The target is an 8-oxo-dGTP diphosphatase from the Bacteroidota/Chlorobiota group, or possibly one domain of it. The site combines a largely hydrophobic patch of strands, a short helix and the loops around them, and the design is a 64-residue minibinder with three helices.

Target sequence: MQRGNGWCHLPDTRPEPLSHSHTGEAMFDEQDELVRVAVAVIRKDEEVLICQRGINHRYGLKWEFPGGKTIPGETLVECLERELWEEINIEPVKPKELKTIQATYPDGGNFLITFFLVTEFTGELENKVFEDIKWVHPDNISQYEMLQGSVPILPYLK

Starting binder: MTREEELEEILRALERKFGEPFDASDYTEEDIEIMVNFRRRQLAAGMTEESIALSLELYFMYFR

This is the structural model for those sequences.
């Protein structure tokens, strides 16, 4: 009763019902699919990797942590693995969940953003999609124009 | 309230939530329609301005 109804369905990334999960077991018990975003907080020594969006993207040239949306049939960790491989050529080893934020789609569904701590990875770090990538000490992150959706994780980077 | 006035309220709520100004030029006309319609519906459903702002920022960051 507390949630509004009548939201427009947006055609962009609005998920299809759970039929695309192919196994049939719905984590959410409803036709509304909960879309998830996996984001990597990658640490080396005392630094964290931040990534600059390309100029032609929304919020271009601002800085964020790498990651992306799940696709149908993926677990959240599989999504994280795929995104890091595609974007920066690494594979995370035993990523650890730091924090999950829930938010609401404009049409009334929900989505989750999960930040994973990655302190170990294989592969050779390579910038494949970003304008730039940098290792930055958390004390210096304020020198960068961070995407505001990334700001809530910053206290966890002690 | 006009659409432009509602957009200004959204940008103010975003600034309050995140501590920095948000620029209307980052949003297309379609984006603004999404933002205004979402705010209207969610305020009527009892969501706070702060929660609306957070949801809009994360939506545009990852889905738009």
């Amino acid at each position: 009763m507390q949630r509004g109804n009548g939201w427009c369905h947006l055609p962009d990334t609005r998920p299809e019902p759970l039929s695309h999960s192919h196994t049939g077991e719905a984590m959410f018990d409803e036709q509304d699919e909960l879309v998830r975003v996996a984001v990597a907080v990658i640490r080396k020594d005392e630094e964290v990797l931040i990534c600059q969006r390309g100029i032609n993207h929304r919020y271009g040239l601002k800085w964020e942590f790498p990651g992306g949306k799940t696709i149908p049939g993926e677990t959240l960790v599989e999504c994280l693995e795929r995104e890091l491989w595609e974007e920066i050529n690494i594979e995370p080893v035993k990523p650890k969940e730091l924090k999950t934020i829930q938010a609401t789609y404009p049409d009334g569904g929900n989505f989750l953003i999960t930040f994973f701590l990655v302190t170990e990875f294989t592969g050779e770090l390579e910038n494949k999609v970003f304008e730039d990538i940098k290792w930055v000490h958390p004390d210096n992150i304020s020198q960068y124009e961070m995407l505001q959706g990334s700001v809530p994780i910053l206290p966890y980077l002690k | 309230m006009t659409r432009e006035e509602e957009l200004e309220e959204i940008l103010r709520a975003l600034e309050r939530k995140f501590g920095e100004p948000f620029d209307a030029s980052d949003y297309t006309e379609e984006d603004i329609e999404i933002m205004v319609n979402f705010r209207r519906r969610q305020l009527a459903a009892g969501m706070t301005e702060e929660s609306i702002a957070l949801s809009l920022e994360l939506y545009f960051m990852y889905f738009r």

The structures and effects on binding described here are presumably sensible guesses, but all are computed and none is measured.

## Variant 1: position 57

Binder E57, on helix 3, hydrogen-bonds to target Y59 and the G149 backbone and rests against Q148. What does E57D do?

It is predicted to weaken binding, and the complex cannot be placed with confidence. Aspartate keeps the charge but is one carbon shorter, so it may not reach the same partners.

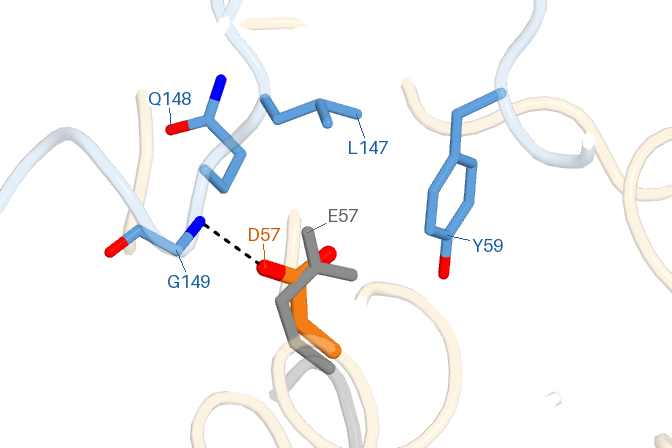
E57D near target Y59, Q148 and G149, with the old side chain gray, the new one orange and target residues blue. Each close-up shows one of several predicted models, with close polar atoms joined by dashes; some don't hold up in repeat predictions, and the text doesn't count them.

## Variant 2: positions 18, 54, 60 and 64

Binder F18 lies against target Q148, L54 grazes I101, F60 covers R58 and Y59, and R64 touches D12 near the like-charged R58. How do F18W, L54I, F60L and R64L fare together?

The variant is a far poorer predicted binder, with no dependable pose. Losing the ring at 60 or crowding position 18 could contribute.

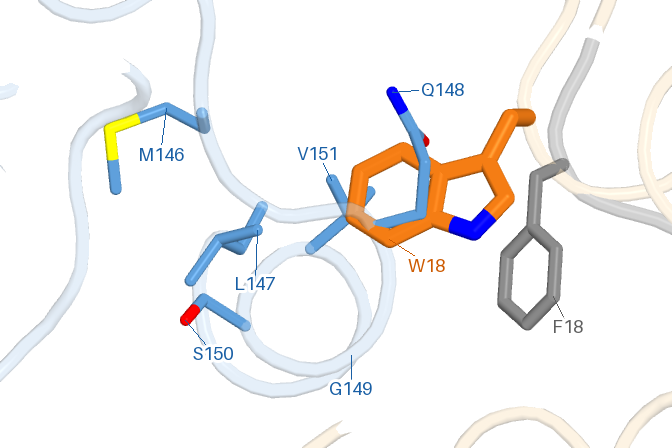
F18W, overlaid on the earlier pose, near target L147, Q148 and V151.

## Variant 3: positions 18, 42, 63 and 64

Binder F63 nestles among target V35, V37, K69, Y105 and F111, while Q42 brushes T104, F18 meets Q148 and R64 meets D12. What follows from F18S, Q42W, F63Y and R64W?

Predicted binding is greatly reduced, and the arrangement is uncertain. A hydroxyl at 63 may suit its mostly nonpolar surroundings poorly, though any of the four substitutions could be responsible.

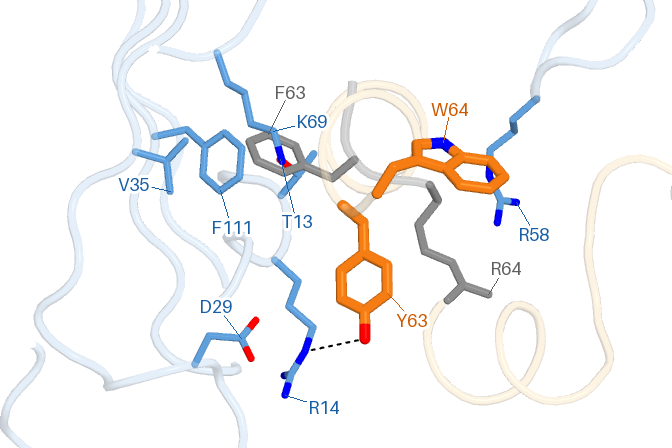
F63Y and R64W near target V35, R58, K69 and F111.

## Variant 4: position 61

Binder M61 packs against target L147 and G149, and its backbone hydrogen-bonds to R53. What happens with M61E?

The modelled interaction gets stronger, and this variant becomes the running best. E61 keeps the R53 bond, lies against target Y59, L147 and Q148, and hydrogen-bonds to the backbone of Q148 and G149. These residues begin a helix, where free backbone NH groups probably welcome a carboxylate. The gain comes even though binder D26, Y27 and E57 lose their bonds to target R58, Y59 and G149, respectively.

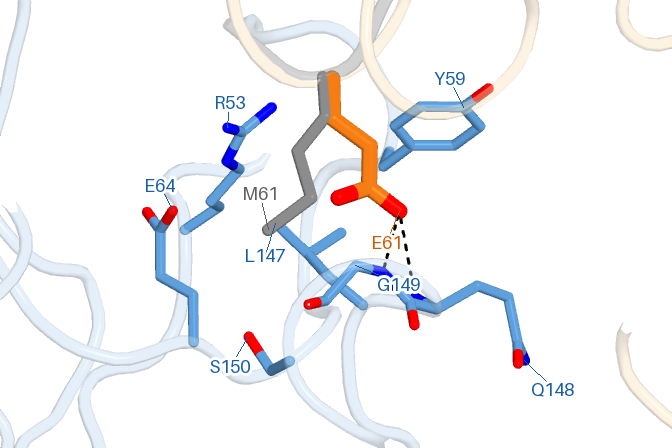
M61E near target R53, Y59, L147, Q148 and G149.

## Variant 5: positions 42, 55, 61 and 62

Binder Q42 now grazes target G108, S55 bonds to the T104 backbone, E61 holds the Q148 and G149 backbone, and Y62 covers V37, V39 and I113. Where do Q42D, S55L, E61D and Y62G leave the design?

It comes out far behind in the prediction, without a reliable binding mode. Glycine plausibly leaves the hydrophobic strands uncovered and loosens helix 3, while leucine cannot replace serine's side-chain bond.

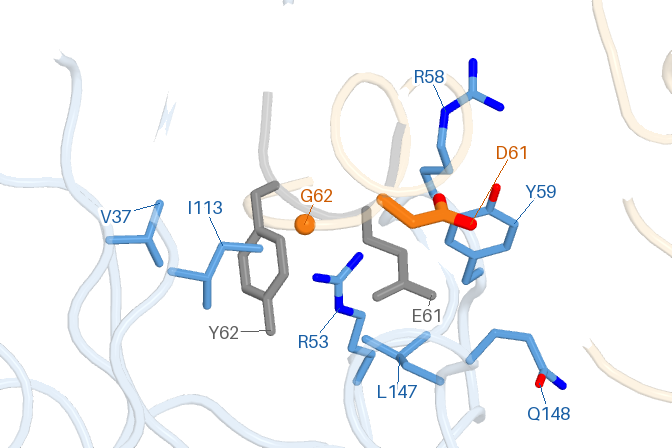
E61D and Y62G, overlaid on the earlier pose, near target V37, I113 and Q148.

## Variant 6: position 61

Binder E61 sits by target Y59 and L147, bonded to the backbone of Q148 and G149. What is the effect of E61Y alone?

Predicted binding falls sharply, and no convincing complex emerges. A bulky, neutral ring is probably a poor stand-in for a carboxylate at the start of the target's helix.

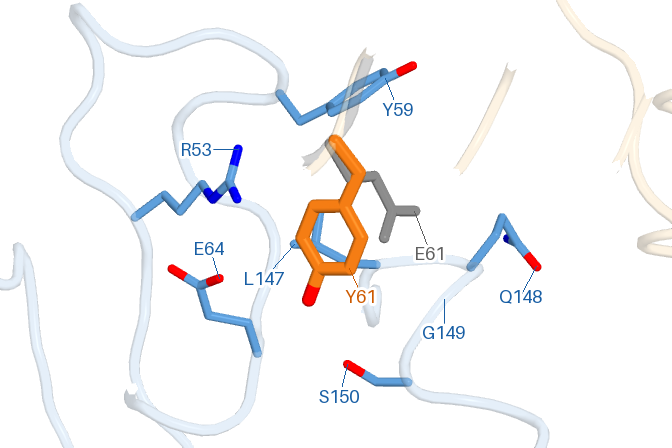
E61Y, overlaid on the earlier pose, near target R53, Q148 and G149.

## Variant 7: positions 47, 58, 61 and 63

Binder M47 touches target T104, L58 sits on A103, F111 and I113, E61 bonds to Q148 and G149, and F63 lies between V35 and F111. How does the combination M47N, L58R, E61I and F63I do?

The modelled interaction gets much weaker, and its geometry is unresolved. Arginine would put a charge on a hydrophobic patch and isoleucine removes the carboxylate at 61, either of which might be costly.

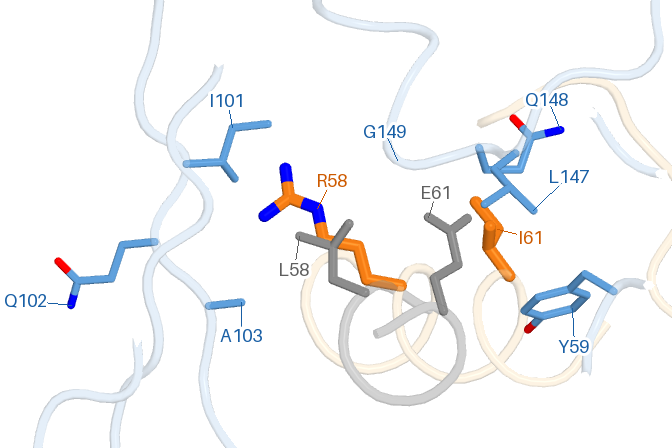
E61I and L58R, overlaid on the earlier pose, near target I101, A103 and G149.

## Variant 8: positions 18, 38, 47 and 63

Binder F38, on helix 2, spans target T104, Y105 and P106. F18 contacts Q148, M47 contacts T104, and F63 adjoins Y105 and F111. What comes of F18D, F38L, M47N and F63Y?

This is a much poorer predicted binder whose placement is in doubt. Every substitution shrinks a nonpolar side chain or adds polarity, so the loss may be cumulative.

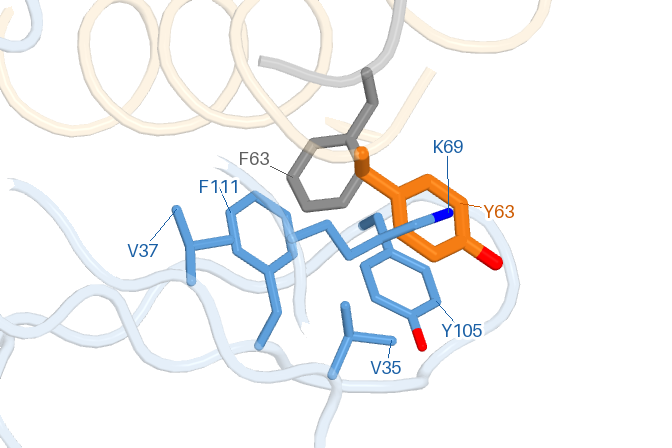
F63Y among target V35, V37, K69, Y105 and F111.

## Variant 9: positions 22, 26, 59 and 63

Binder F22 leans on target Q148, D26 skims R58, Y59 packs against Y105, P106 and F111, and F63 also meets Y105 and F111. Do F22L, D26E, Y59F and F63Y change the prediction?

Conservative as they look, they are predicted to weaken binding greatly, leaving no trustworthy pose. F63Y has now appeared in three much weaker variants, but never alone, so it remains only a suspect.

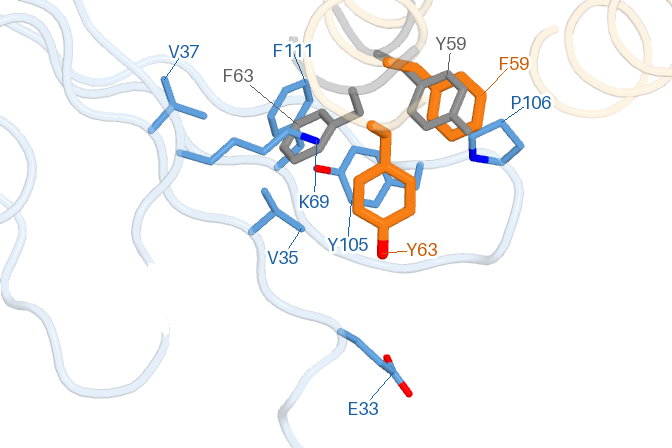
F63Y and Y59F near target V35, Y105, P106 and F111.

## Variant 10: positions 20, 57, 58 and 61

Binder E20 hydrogen-bonds to target Q148, E57 to Y59, and E61 to the Q148 and G149 backbone, while L58 rests on A103, F111 and I113. What results from E20F, E57Q, L58I and E61Y?

The variant falls far behind in the prediction and does not dock convincingly. E61Y was very costly alone and could account for this, so little is learned about the other three.

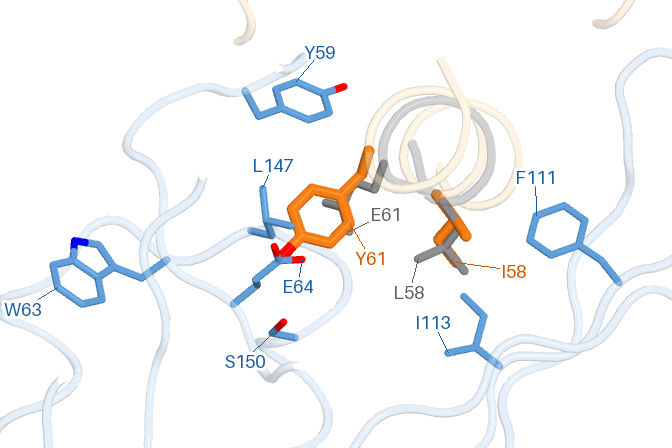
E61Y and L58I, overlaid on the earlier pose, near target F111, I113 and L147.

## Variant 11: positions 14, 55, 57 and 63

Binder L14, on helix 1, has no consistent target contact. S55 bonds to the target's T104 backbone, E57 bonds to Y59, and F63 lies among V35, V37, K69, Y105 and F111. How do L14Y, S55N, E57Q and F63M compare with the running best?

Predicted binding is greatly improved, and all four are carried forward. Y14 packs against target Q148 and hydrogen-bonds to it. N55 keeps the T104 bond and adds contact with A103. Q57 stays against Q148 without the Y59 bond, and M63 retains its neighbours except V37. Binder D26 and Y27 regain their bonds to target R58 and Y59.

The tyrosine's reach, one less negative charge beside E61 and methionine's flexibility may each help, but none is tested separately.

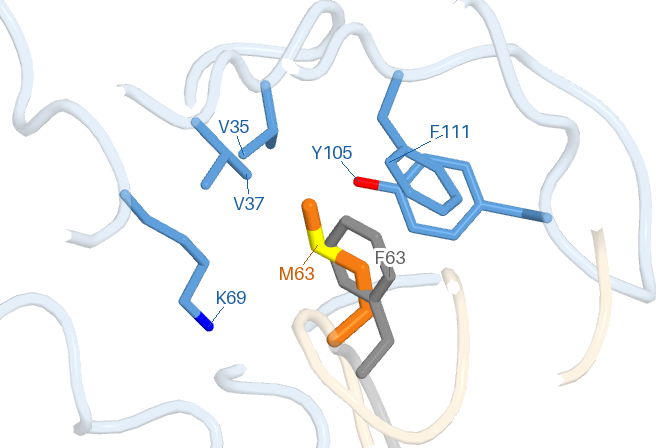
F63M among target V35, V37, K69, Y105 and F111.

## Variant 12: positions 20, 54, 55 and 59

Binder E20 bonds to target Q148 near the like-charged E145, L54 touches P152, N55 meets A103 and T104, and Y59 lies on Y105, P106 and F111. What do E20Q, L54Q, N55S and Y59F bring?

The modelled interaction becomes far weaker, with no settled pose. Nonpolar packing at 54 and reach at 55 may both suffer, although the cause is not isolated.

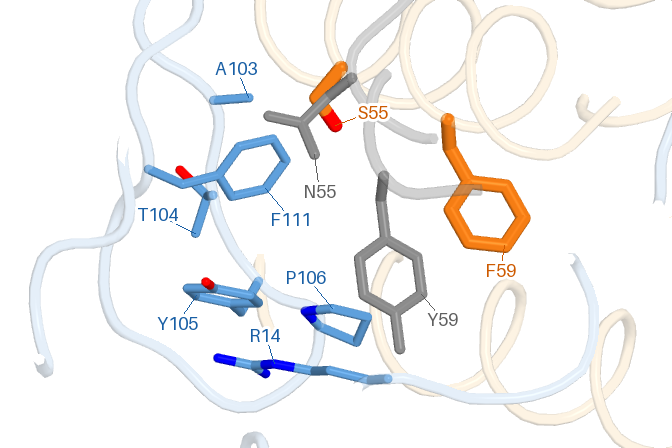
Y59F and N55S, overlaid on the earlier pose, near target T104, Y105 and P106.

## Variant 13: position 64

The binder's last residue, R64, sits close to target R58, another positive charge. How does R64L fare?

It is a poorer predicted binder. L64 makes only glancing contact with R58. Removing a repulsion might have been expected to help, and the contacts do not explain the loss.

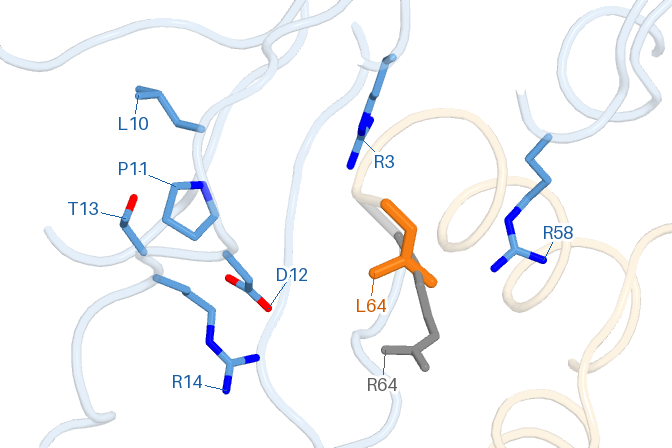
R64L near target D12, R14 and R58.

## Variant 14: position 61

Binder E61 still bonds to the target's Q148 and G149 backbone and, through its own backbone, to R53. What does E61F do?

Predicted binding is much reduced. F61 packs against target Y59, L147, Q148 and G149 but makes none of those bonds. Around Q148, binder F18 and E20 lose contacts while Y14 and P21 gain bonds. Packing apparently cannot replace the carboxylate's hold on the backbone.

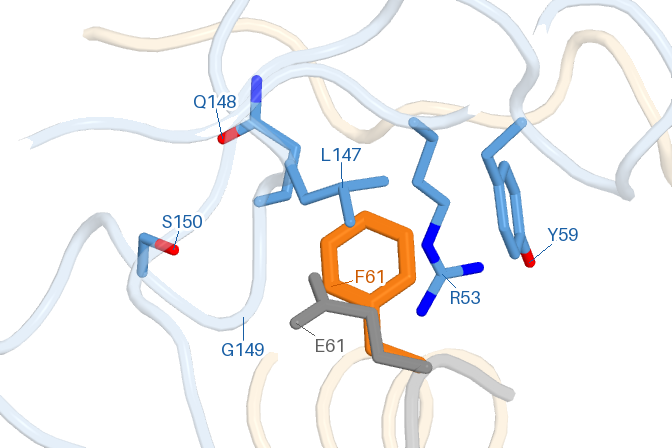
E61F near target Y59, L147, Q148 and G149.

## Variant 15: positions 18, 27, 31 and 58

Binder F18 touches target Q148 and V151, Y27 bonds to Y59, D31 forms a salt bridge with R58, and L58 covers A103, F111, I113 and G149. What is the outcome of F18L, Y27H, D31G and L58A?

Together they are predicted to weaken binding severely, and the pose is indeterminate. Glycine cannot make the salt bridge, and alanine probably leaves a gap over the strands.

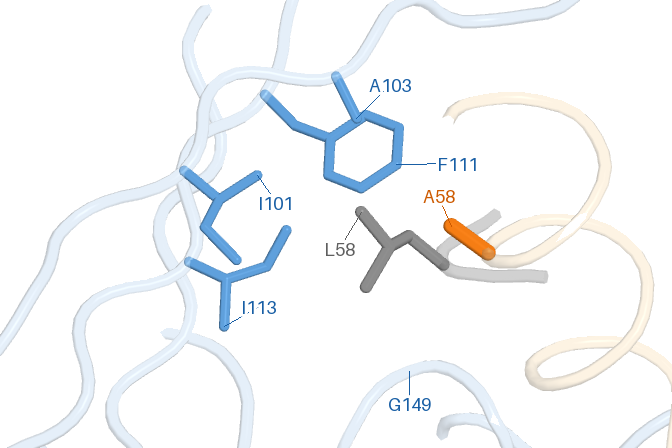
L58A, overlaid on the earlier pose, near target A103, F111 and I113.

## Variant 16: positions 4, 55, 61 and 63

Binder E4 makes no lasting target contact. N55 bonds to target T104, E61 bonds to Q148 and G149, and M63 touches V35, K69, Y105 and F111. How do E4M, N55S, E61Y and M63L perform?

The design comes out far behind, with no clear predicted placement. E61Y is again the likeliest cause, which leaves the effect of leucine at 63 unknown.

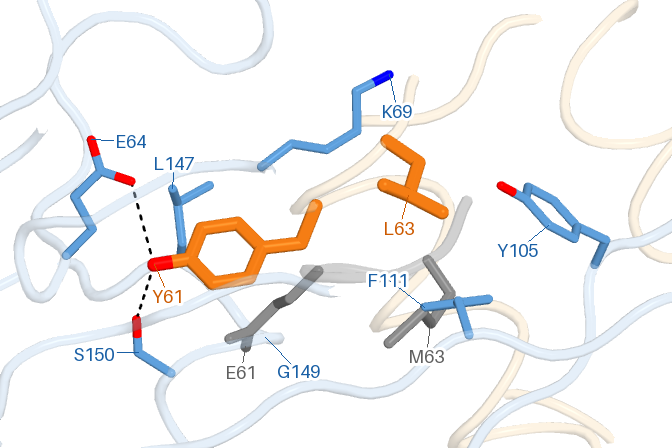
E61Y and M63L near target K69, F111, L147 and G149.

## Variant 17: positions 20, 27, 41 and 61

Binder E20 bonds to target Q148, Y27 to Y59, and E61 to the Q148 and G149 backbone, while R41 brushes P106 and D107. What happens with E20S, Y27S, R41P and E61I?

The modelled interaction weakens greatly. S20 keeps the Q148 bond, but S27 only grazes target R58 and P41 has no regular contact. I61 keeps the R53 bond and packs nearby without bonding to Q148 or G149. Those losses, and perhaps a proline distorting helix 2, seem to outweigh a new salt bridge from binder D23 to target K62.

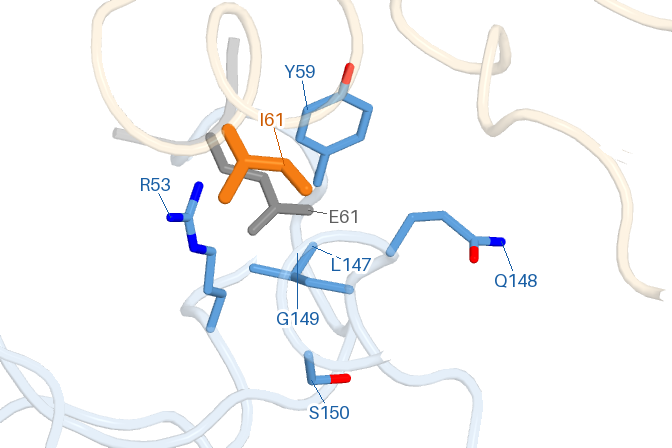
E61I near target R53, Y59, L147 and Q148.

## Variant 18: position 20

Binder E20, in a loop, hydrogen-bonds to target Q148 and lies near the negative E145. What is the effect of E20A?

Predicted binding is essentially unchanged, and the running best keeps E20. A20 hardly reaches Q148. The bond may be worth little, or its loss may be offset by relief of the repulsion.

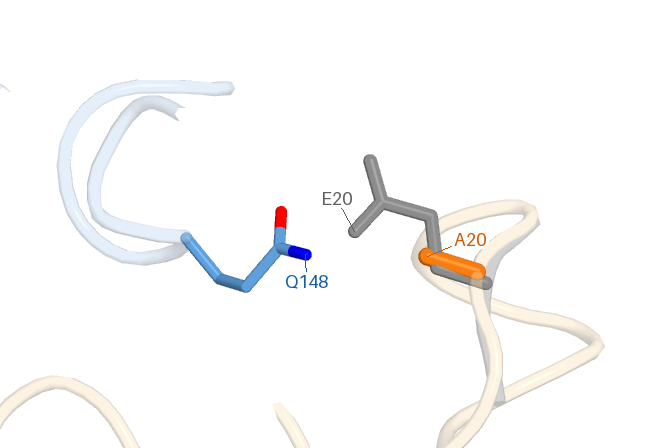
E20A beside target Q148.

## Variant 19: positions 14, 20, 60 and 63

Binder Y14 and E20 bond to target Q148, F60 lies over R58 and Y59, and M63 meets V35, K69, Y105 and F111. Where do Y14R, E20Q, F60R and M63P lead?

The result is a far poorer predicted binder with no credible pose. Arginine at 60 may repel target R58, and proline could disrupt the end of helix 3.

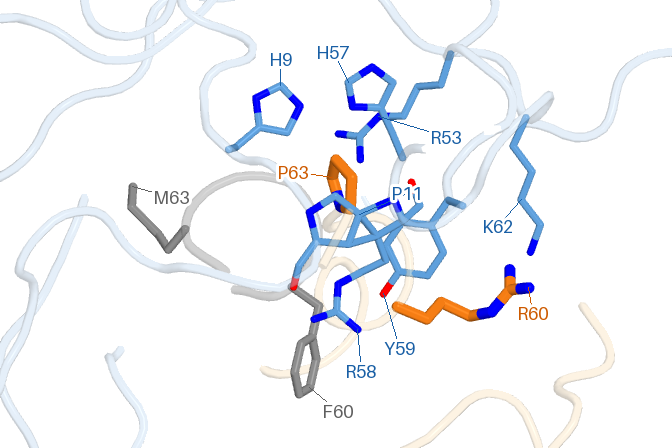
M63P and F60R, overlaid on the earlier pose, near target R53, R58 and Y59.

## What the predictions favor

The overall best is variant 11, which carries L14Y, S55N, E57Q, M61E and F63M. It is a far better predicted binder than the start, and its interface is modelled with confidence.

Final binder: MTREEELEEILRAYERKFGEPFDASDYTEEDIEIMVNFRRRQLAAGMTEESIALNLQLYFEYMR

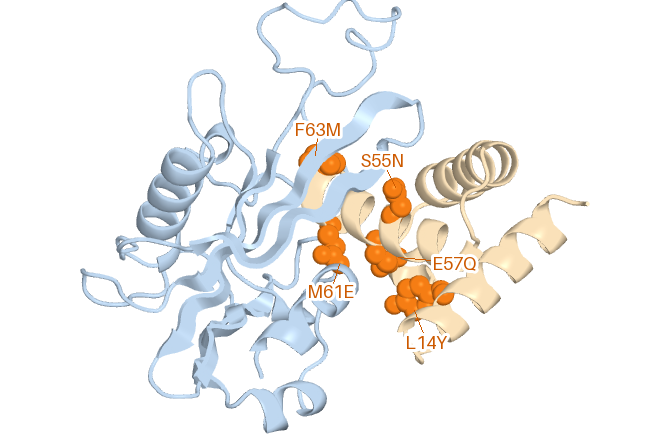
The final complex, with the target pale blue, the binder pale orange and side chains that differ from the start as orange spheres.

Helix 3 carries most of the interface. The clearest preference is for glutamate at binder position 61, bonded to the backbone of target Q148 and G149. Methionine does less well there, and aromatic rings much worse.

Evidence for most other positions comes from contacts and combined substitutions. The predictions favor hydrophobic or aromatic side chains at binder L58, Y59, Y62 and M63 over the target's strands, with F38 against P106 and polar N55 bonding to the T104 backbone. Binder Y14, F18 and Q57 surround target Q148, while D26, Y27, D31 and F60 engage target R58 and Y59. Position 20 tolerates alanine.

The predictions argue against replacing E61, shortening position 57 to aspartate, or exchanging R64 for leucine. More tentatively, they discourage small or charged residues over the hydrophobic strands, tyrosine at 63, and proline within the binder's helices.